# A nanobody against benzil reductase

The target is benzil reductase ((S)-benzoin forming): MIPLRRILIWISGASAGLGAALAATIPFENAELVDISRRGGTPGAQHVAADLADPESWPLVDKDFRQRIEAGDPELVVFIHNAGTLTPLGSADRVDTQQYTRNVLLNSAAALVLGHSFLSALSGRNCEQHLIMVSSGAAMRPHEGEASYCAAKAGIDQWVRTVGLEQRHRSPGCRVISVSPGSIDTDMQAELRASSPDEVPVSQRFREMEALGQLAKPEIVARTIWSLLDRDLETGAVLHIRDVT

The starting nanobody, numbered sequentially along its chain, is: QVQLQESGGGLVQAGGSLRLSCAASGRTSSIKAMGWFRQAPGKEREFVATITFLLGTTYYTDSVKGRFTISRDNAKNTVYLQMNSLKPDDTAVYYCAAKEHVGGSYLPPESYDYWGQGTQVTVSS

Predicted structure:
Amino acid sequence: MIPLRRILIWISGASAGLGAALAATIPFENAELVDISRRGGTPGAQHVAADLADPESWPLVDKDFRQRIEAGDPELVVFIHNAGTLTPLGSADRVDTQQYTRNVLLNSAAALVLGHSFLSALSGRNCEQHLIMVSSGAAMRPHEGEASYCAAKAGIDQWVRTVGLEQRHRSPGCRVISVSPGSIDTDMQAELRASSPDEVPVSQRFREMEALGQLAKPEIVARTIWSLLDRDLETGAVLHIRDVT
Amino acid sequence: QVQLQESGGGLVQAGGSLRLSCAASGRTSSIKAMGWFRQAPGKEREFVATITFLLGTTYYTDSVKGRFTISRDNAKNTVYLQMNSLKPDDTAVYYCAAKEHVGGSYLPPESYDYWGQGTQVTVSS
């Protein structure tokens, strides 16, 4: 058997934390990996240099989706949207306006626009198609000091549910899912734990979890996320990693 | 456009073993999973096991876990069901099935697009 199997993978924010763990645990040999990030640095990845808080950078990602998909007739395409920011932490009425605007653009708008761009690039294609949005428990529970992050993740979850209904009518459709990865030992989690509990009360709970050794290892969470590619899930599913036993 | 051919059925004593094979031909590049269902006389067709082609993930009905193993020969587009410690209750016609679409459930027969003609397995006491 000699057919070449072409696999395209995009991961946003692939240079640190869960994104780096996802890049390091790809379950396919010879996949073409593209990191969508400002600075790059992911071993073995091509890099789309994009500041996702800047809407003028979003067409660069759109162009990369279209060009790579058209260039080689892939068998499998996967986009994992993982990029996000907690900055600025604090009460919605007291945070810096410019930082808050960038947060909303990066966490909420970019997710939906890049999801749209990925699906548009695959329209009419017969390859196997997966879109995974990395969400958070913040989508379902309010956390003081994280209002824009909570809203963004809730919006992503509902977008995924809605797009899943649409994609069920395609042949083939894209399997679009949202996964909350739980509390992972990453620099983002450490930033949350370092915030004042007076402004961000959930920080105290996460300090307690860290002290008890309850933060998950990024590599284990990443492998579980990869297993979702052929799990018994419907397009539009919104799940927490603990629901995958 | 996909044809499935089962083989390996037959008569075996309780506690014995059989190995079923299902060879796929035609437009086999479209197949995303293959599995086995069975139908005993007077009963509905029930799920036995499936294996996915992307990651090799396996699913089994509870009554066969630990006794049956599904596996795949990628080079031959063939899926096998190794059946050990067979019981009279395993007596049925075993059908191979193939699924073209990723996603959805792998358990209900409605999710599968192609079916073989079946092979009889009879387990005597």

All structures, and all verdicts on whether binding rises, falls or holds, are computed rather than measured.

## The loops around target D230 and D232

The first variant changes Y to L at position 106 in the binder's CDR3 loop, where tyrosine rests against target D232 and forms a backbone hydrogen bond to it. Interaction with the target is predicted to be essentially unaffected, so the starting design remains the incumbent, the best so far. Leucine loses the packing but keeps the bond, suggesting that the ring is dispensable.

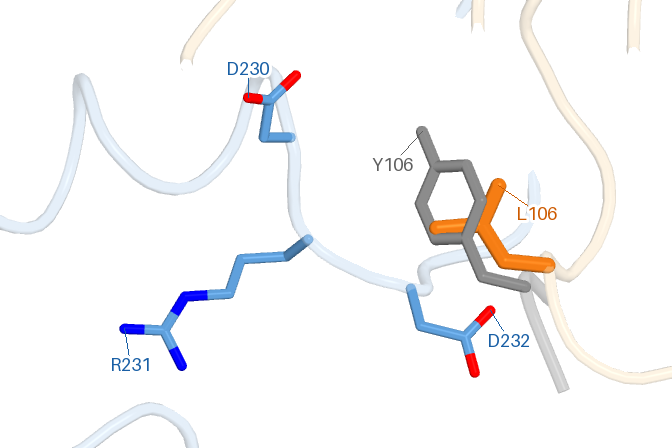
Y to L at position 106 beside target D230, R231 and D232, with the old side chain gray, the new one orange and target residues blue. In every panel, a dashed line is a polar contact in that particular model; the description keeps to bonds found in a majority of the models.

The next variant combines L to V at position 54, L to W at position 55 and G to N at position 104. In CDR2, L54 touches target F28 and L229, while L55 touches target P27, F28, S227 and D230; binder G104 shares a backbone hydrogen bond with target L233. The combination is a predicted loss for binding and is discarded. No reliable complex emerges, and no single mutation can be blamed.

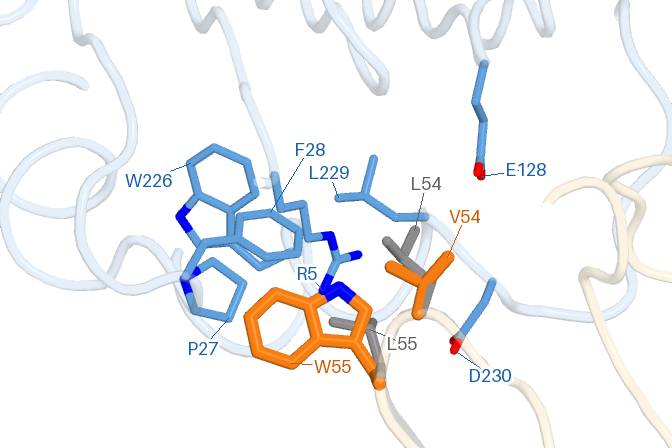
L to V at position 54 and L to W at position 55, overlaid on the incumbent's pose near target P27, F28 and L229.

Y to Q at position 59 replaces a tyrosine that hydrogen-bonds to the backbone of target D230 and D232. Against the incumbent, it likely loses on predicted binding. Its placement is uncertain, but the shorter glutamine may fail to reach that backbone.

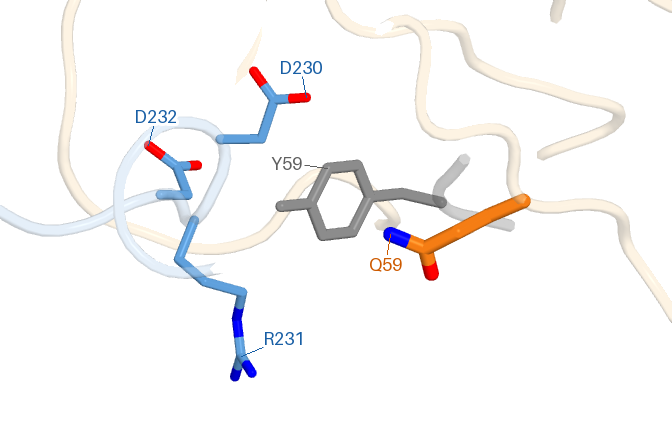
Y to Q at position 59, with target D230, R231 and D232.

Another variant joins T to K at position 52, T to N at position 57 and Y to D at position 106. Both threonines hydrogen-bond to target D230, and the tyrosine lies against target D232. Put simply, this binder is expected to stick less tightly. It cannot be placed with confidence, though disrupted hydrogen bonds and repulsion between aspartates are plausible causes.

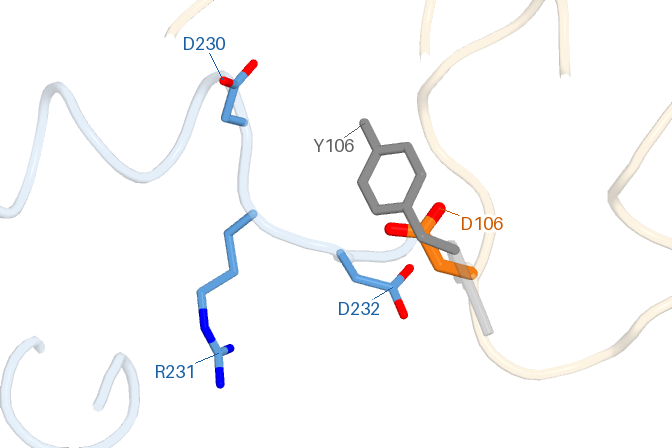
Y to D at position 106, with target D230, R231 and D232.

## CDR3 and the CDR2 leucines

G to L at position 103 adds a side chain where glycine only grazes target R175 and L233. The variant is predicted to bind far better and becomes the incumbent. Leucine nestles against target G173, R175 and T235, probably filling space that glycine leaves empty. Even arginine and threonine offer carbon surfaces for such packing.

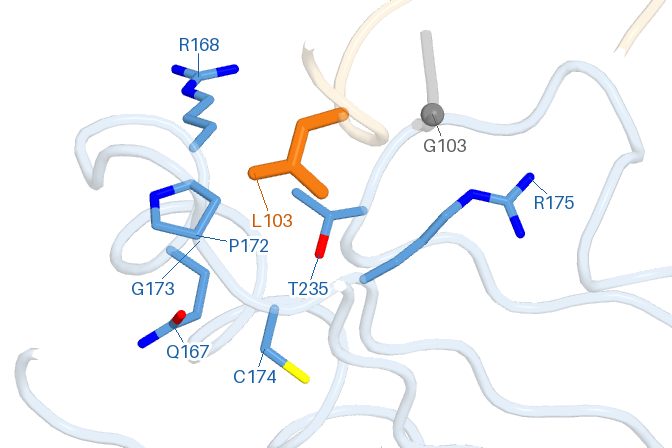
G to L at position 103, with target G173, R175 and T235.

Y to N at position 106 again replaces the ring beside target D232. In this binder, the mutation impairs computed binding and is dropped. Asparagine keeps the backbone bond without the packing; elsewhere, binder G56 and T57 gain contacts with target D230, and binder N74 leaves target M1. Leucine loses the same packing without penalty, so greater polarity may be the difference.

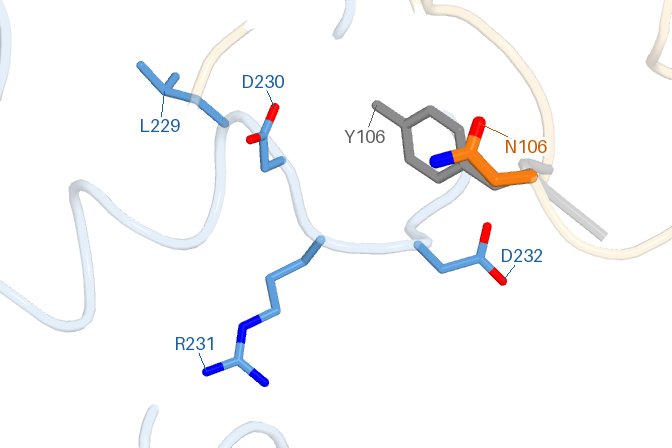
Y to N at position 106, with target L229 through D232.

E to V at position 100 alters a residue with no stable target contact. Interaction is predicted to be favoured, and the variant becomes the incumbent. Valine makes no stable contact either, so the contacts leave this gain unexplained.

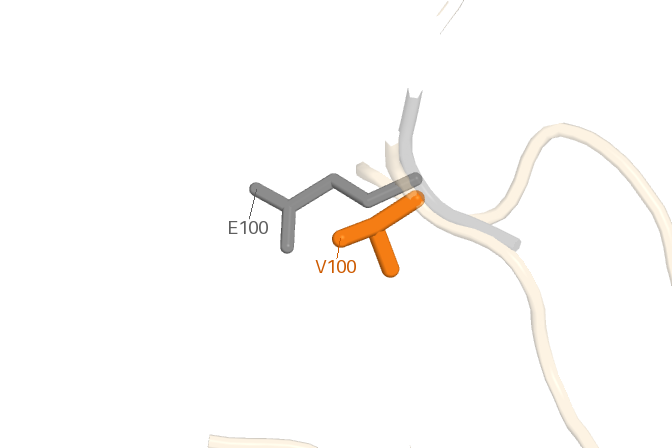
E to V at position 100, with no target residue close enough to draw.

L to F at position 54 and L to K at position 55 replace both leucines touching target F28. The pair is a large predicted loss for binding. No dependable pose results; extra bulk, a charge beside a hydrophobic patch, or both may be responsible.

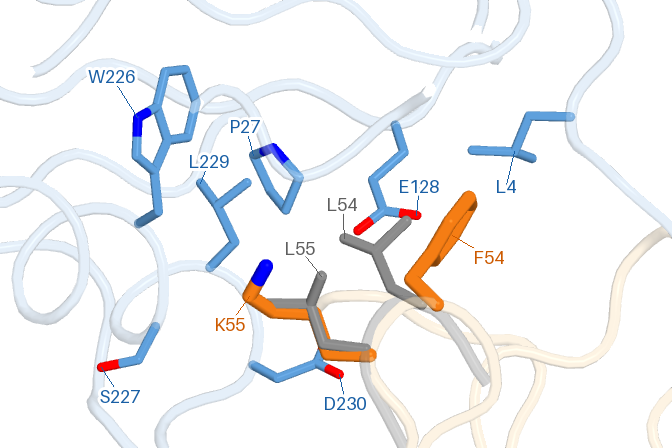
L to F at position 54 and L to K at position 55, overlaid on the incumbent's pose near target P27, L229 and D230.

H to S at position 101 and P to K at position 108 change two residues lacking persistent target contacts. The variant likely wins on predicted binding and replaces the incumbent. Neither new residue engages the target, but binder V102 now meets target H130 and R175, and binder L103 reaches target R168. One or both mutations may let the loop settle closer.

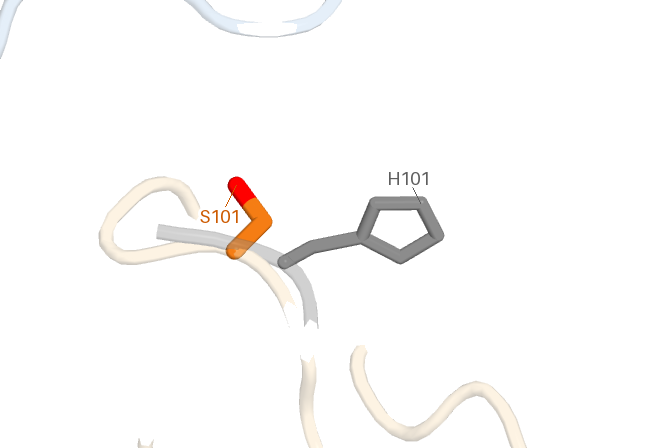
H to S at position 101, with no target residue within drawing range.

P to A at position 109 removes another proline without a lasting target contact. The binder is expected to stick much as before, so proline stays. Alanine also makes no lasting contact, consistent with a minor role for this position.

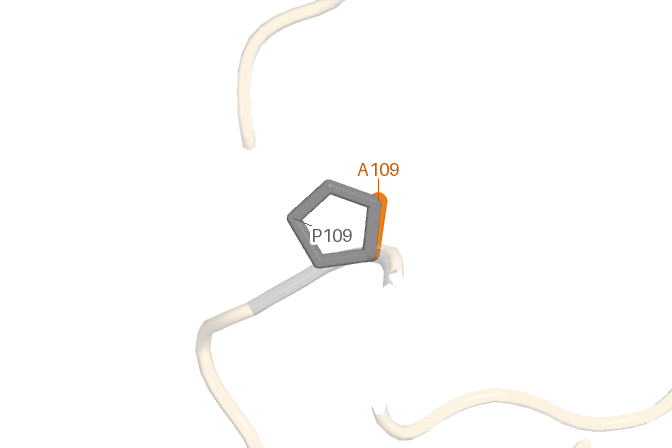
P to A at position 109, with no target residue near enough to show.

The next variant carries G to D at position 104, S to N at position 111 and D to S at position 113. In the incumbent, none of these holds a steady target contact, including G104. The variant is modelled to bind better, and all three mutations are carried forward. Binder D104 merely brushes target L233 and E234, and the other two remain unengaged. However, binder V102 gains a backbone hydrogen bond to target R175, while binder L103 touches target C174 and pairs its backbone with target T235. These additions may outweigh the lost bond from binder Y59 to target D230, though no individual mutation can be credited.

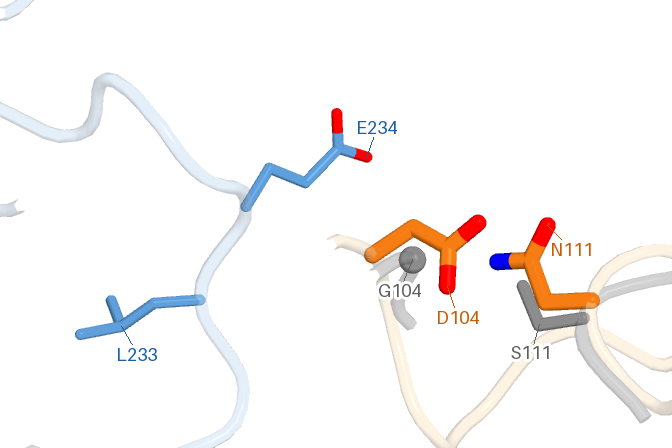
G to D at position 104 and S to N at position 111, with target L233 and E234.

## The patches around target R175 and F28

T to K at position 57, Y to N at position 59 and L to K at position 103 come together. The threonine bonds to target D230, the tyrosine to target D232, and the leucine sits among target R168, G173, C174, R175 and T235. Introduced together, they impair predicted binding and are rejected. Binder K57 touches target D230 without the hydrogen bond, and binder N59 scarcely reaches target D232. Binder K103 retains target R168 and T235 and bonds to the backbone of target R168 and R170, but gives up the other packing. The salt bridge from binder K32 to target E128 also disappears. New hydrogen bonds apparently fail to repay these losses.

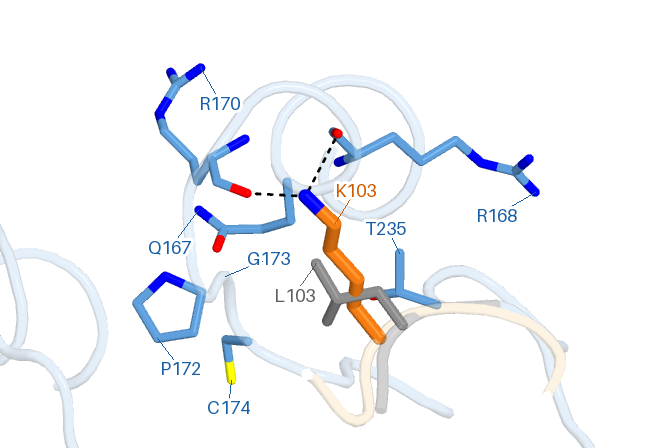
L to K at position 103, with target R168, R170 and T235.

L to K at position 54 changes only the leucine against target F28 and L229. Interaction is predicted to be strongly disfavoured. Lysine lies against target D230 instead, and binder T57 and Y106 lose their contacts with that aspartate. A nearby opposite charge seems a poor substitute for hydrophobic packing.

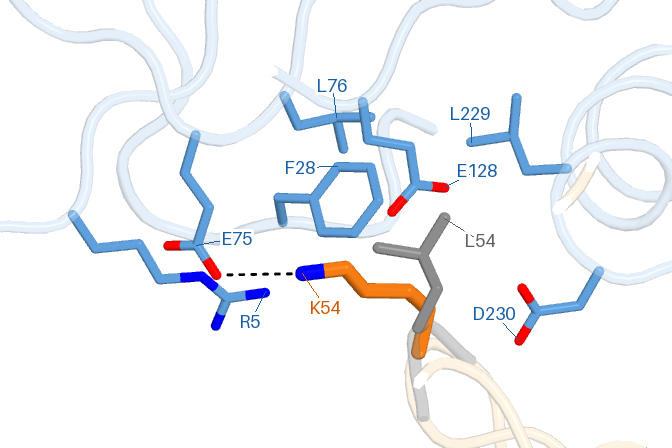
L to K at position 54, with target F28, L229 and D230.

Another variant combines F to I at position 53, L to N at position 55 and L to R at position 103. The phenylalanine skims target M1, while the leucines occupy the patches at target F28 and R175, respectively. The result is a large computed loss for binding. No trustworthy pose is found, but making both leucines polar plausibly weakens both patches.

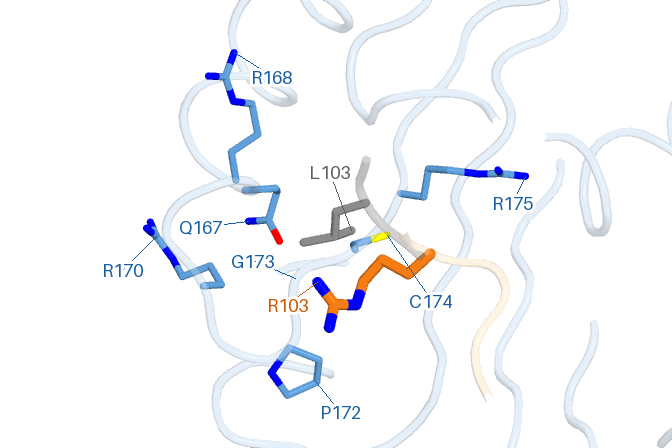
L to R at position 103, with target R168, G173 and R175.

D to S at position 104 replaces the aspartate that brushes target L233 and E234. It likely ties with the incumbent on predicted binding, and aspartate stays. Serine makes the same faint contacts, suggesting that the charge matters little.

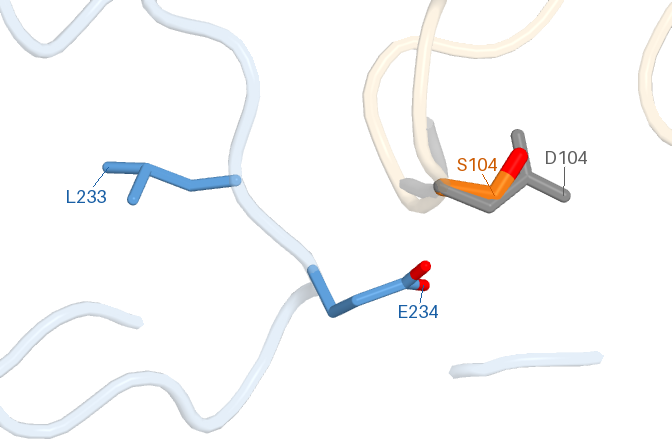
D to S at position 104, with target L233 and E234.

L to F at position 54 accompanies Y to Q at position 106. The leucine touches target F28 and L229, and the tyrosine now spans target D230 through D232. This binder is expected to stick far less tightly. Phenylalanine keeps leucine's partners and adds target D230, but binder L55 loses target P27 and F28. Glutamine retains only the backbone bond, and binder V102 loses its bond to target R175. Crowding in CDR2 and polarity at position 106 may both contribute.

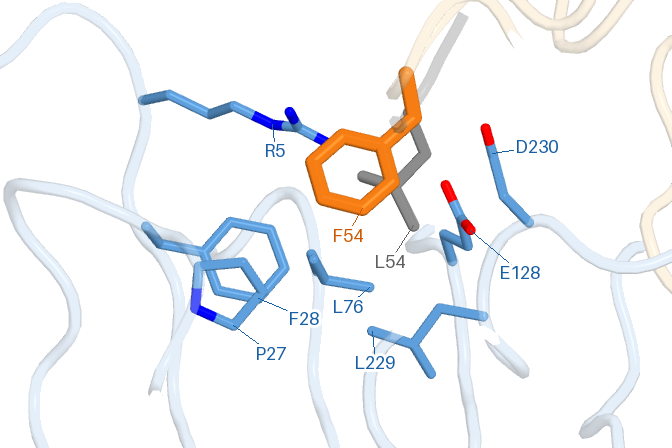
L to F at position 54, with target P27, F28, L229 and D230.

G to N at position 56 replaces a glycine in glancing contact with target D230. The variant is predicted to bind about equally, so the incumbent stands. Asparagine grazes target M1 and D230 while binder L55 loses target S227, apparently a minor exchange.

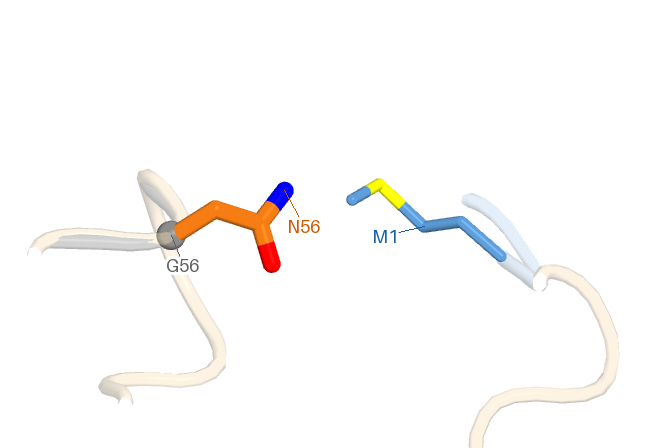
G to N at position 56, with target M1.

## The whole interface

The best design carries V100, S101, L103, D104, K108, N111 and S113. Its interface is confidently modelled, and its predicted binding far exceeds that of the starting nanobody.

Its sequence is: QVQLQESGGGLVQAGGSLRLSCAASGRTSSIKAMGWFRQAPGKEREFVATITFLLGTTYYTDSVKGRFTISRDNAKNTVYLQMNSLKPDDTAVYYCAAKVSVLDSYLKPENYSYWGQGTQVTVSS

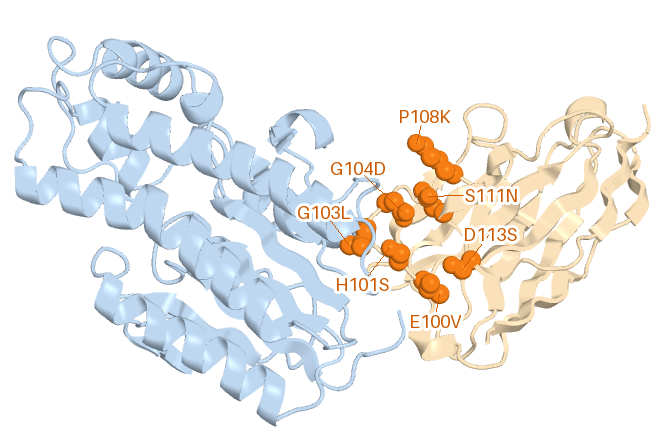
The final complex, with the target pale blue, the binder pale orange and side chains that differ from the start as orange spheres.

The predictions favour two hydrophobic anchors: binder L54 and L55 against target P27, F28 and L229, and binder L103, supported by V102, around target R175 and T235. They also favour keeping the polar contacts, with binder T52 and T57 bonding to target D230, binder Y59 and S105 to target D232, and binder K32 pairing with target E128. Position 106 accepts tyrosine or, in the starting design, leucine, and CDR3 mutations outside direct contact can help.

The changes to avoid, by these predictions, are lysine at position 54, glutamine at 59 and small polar residues at 106. On the weaker evidence of combined mutations, the same holds for aromatic bulk at 54 or 55 and for polar or charged side chains at 55 or 103.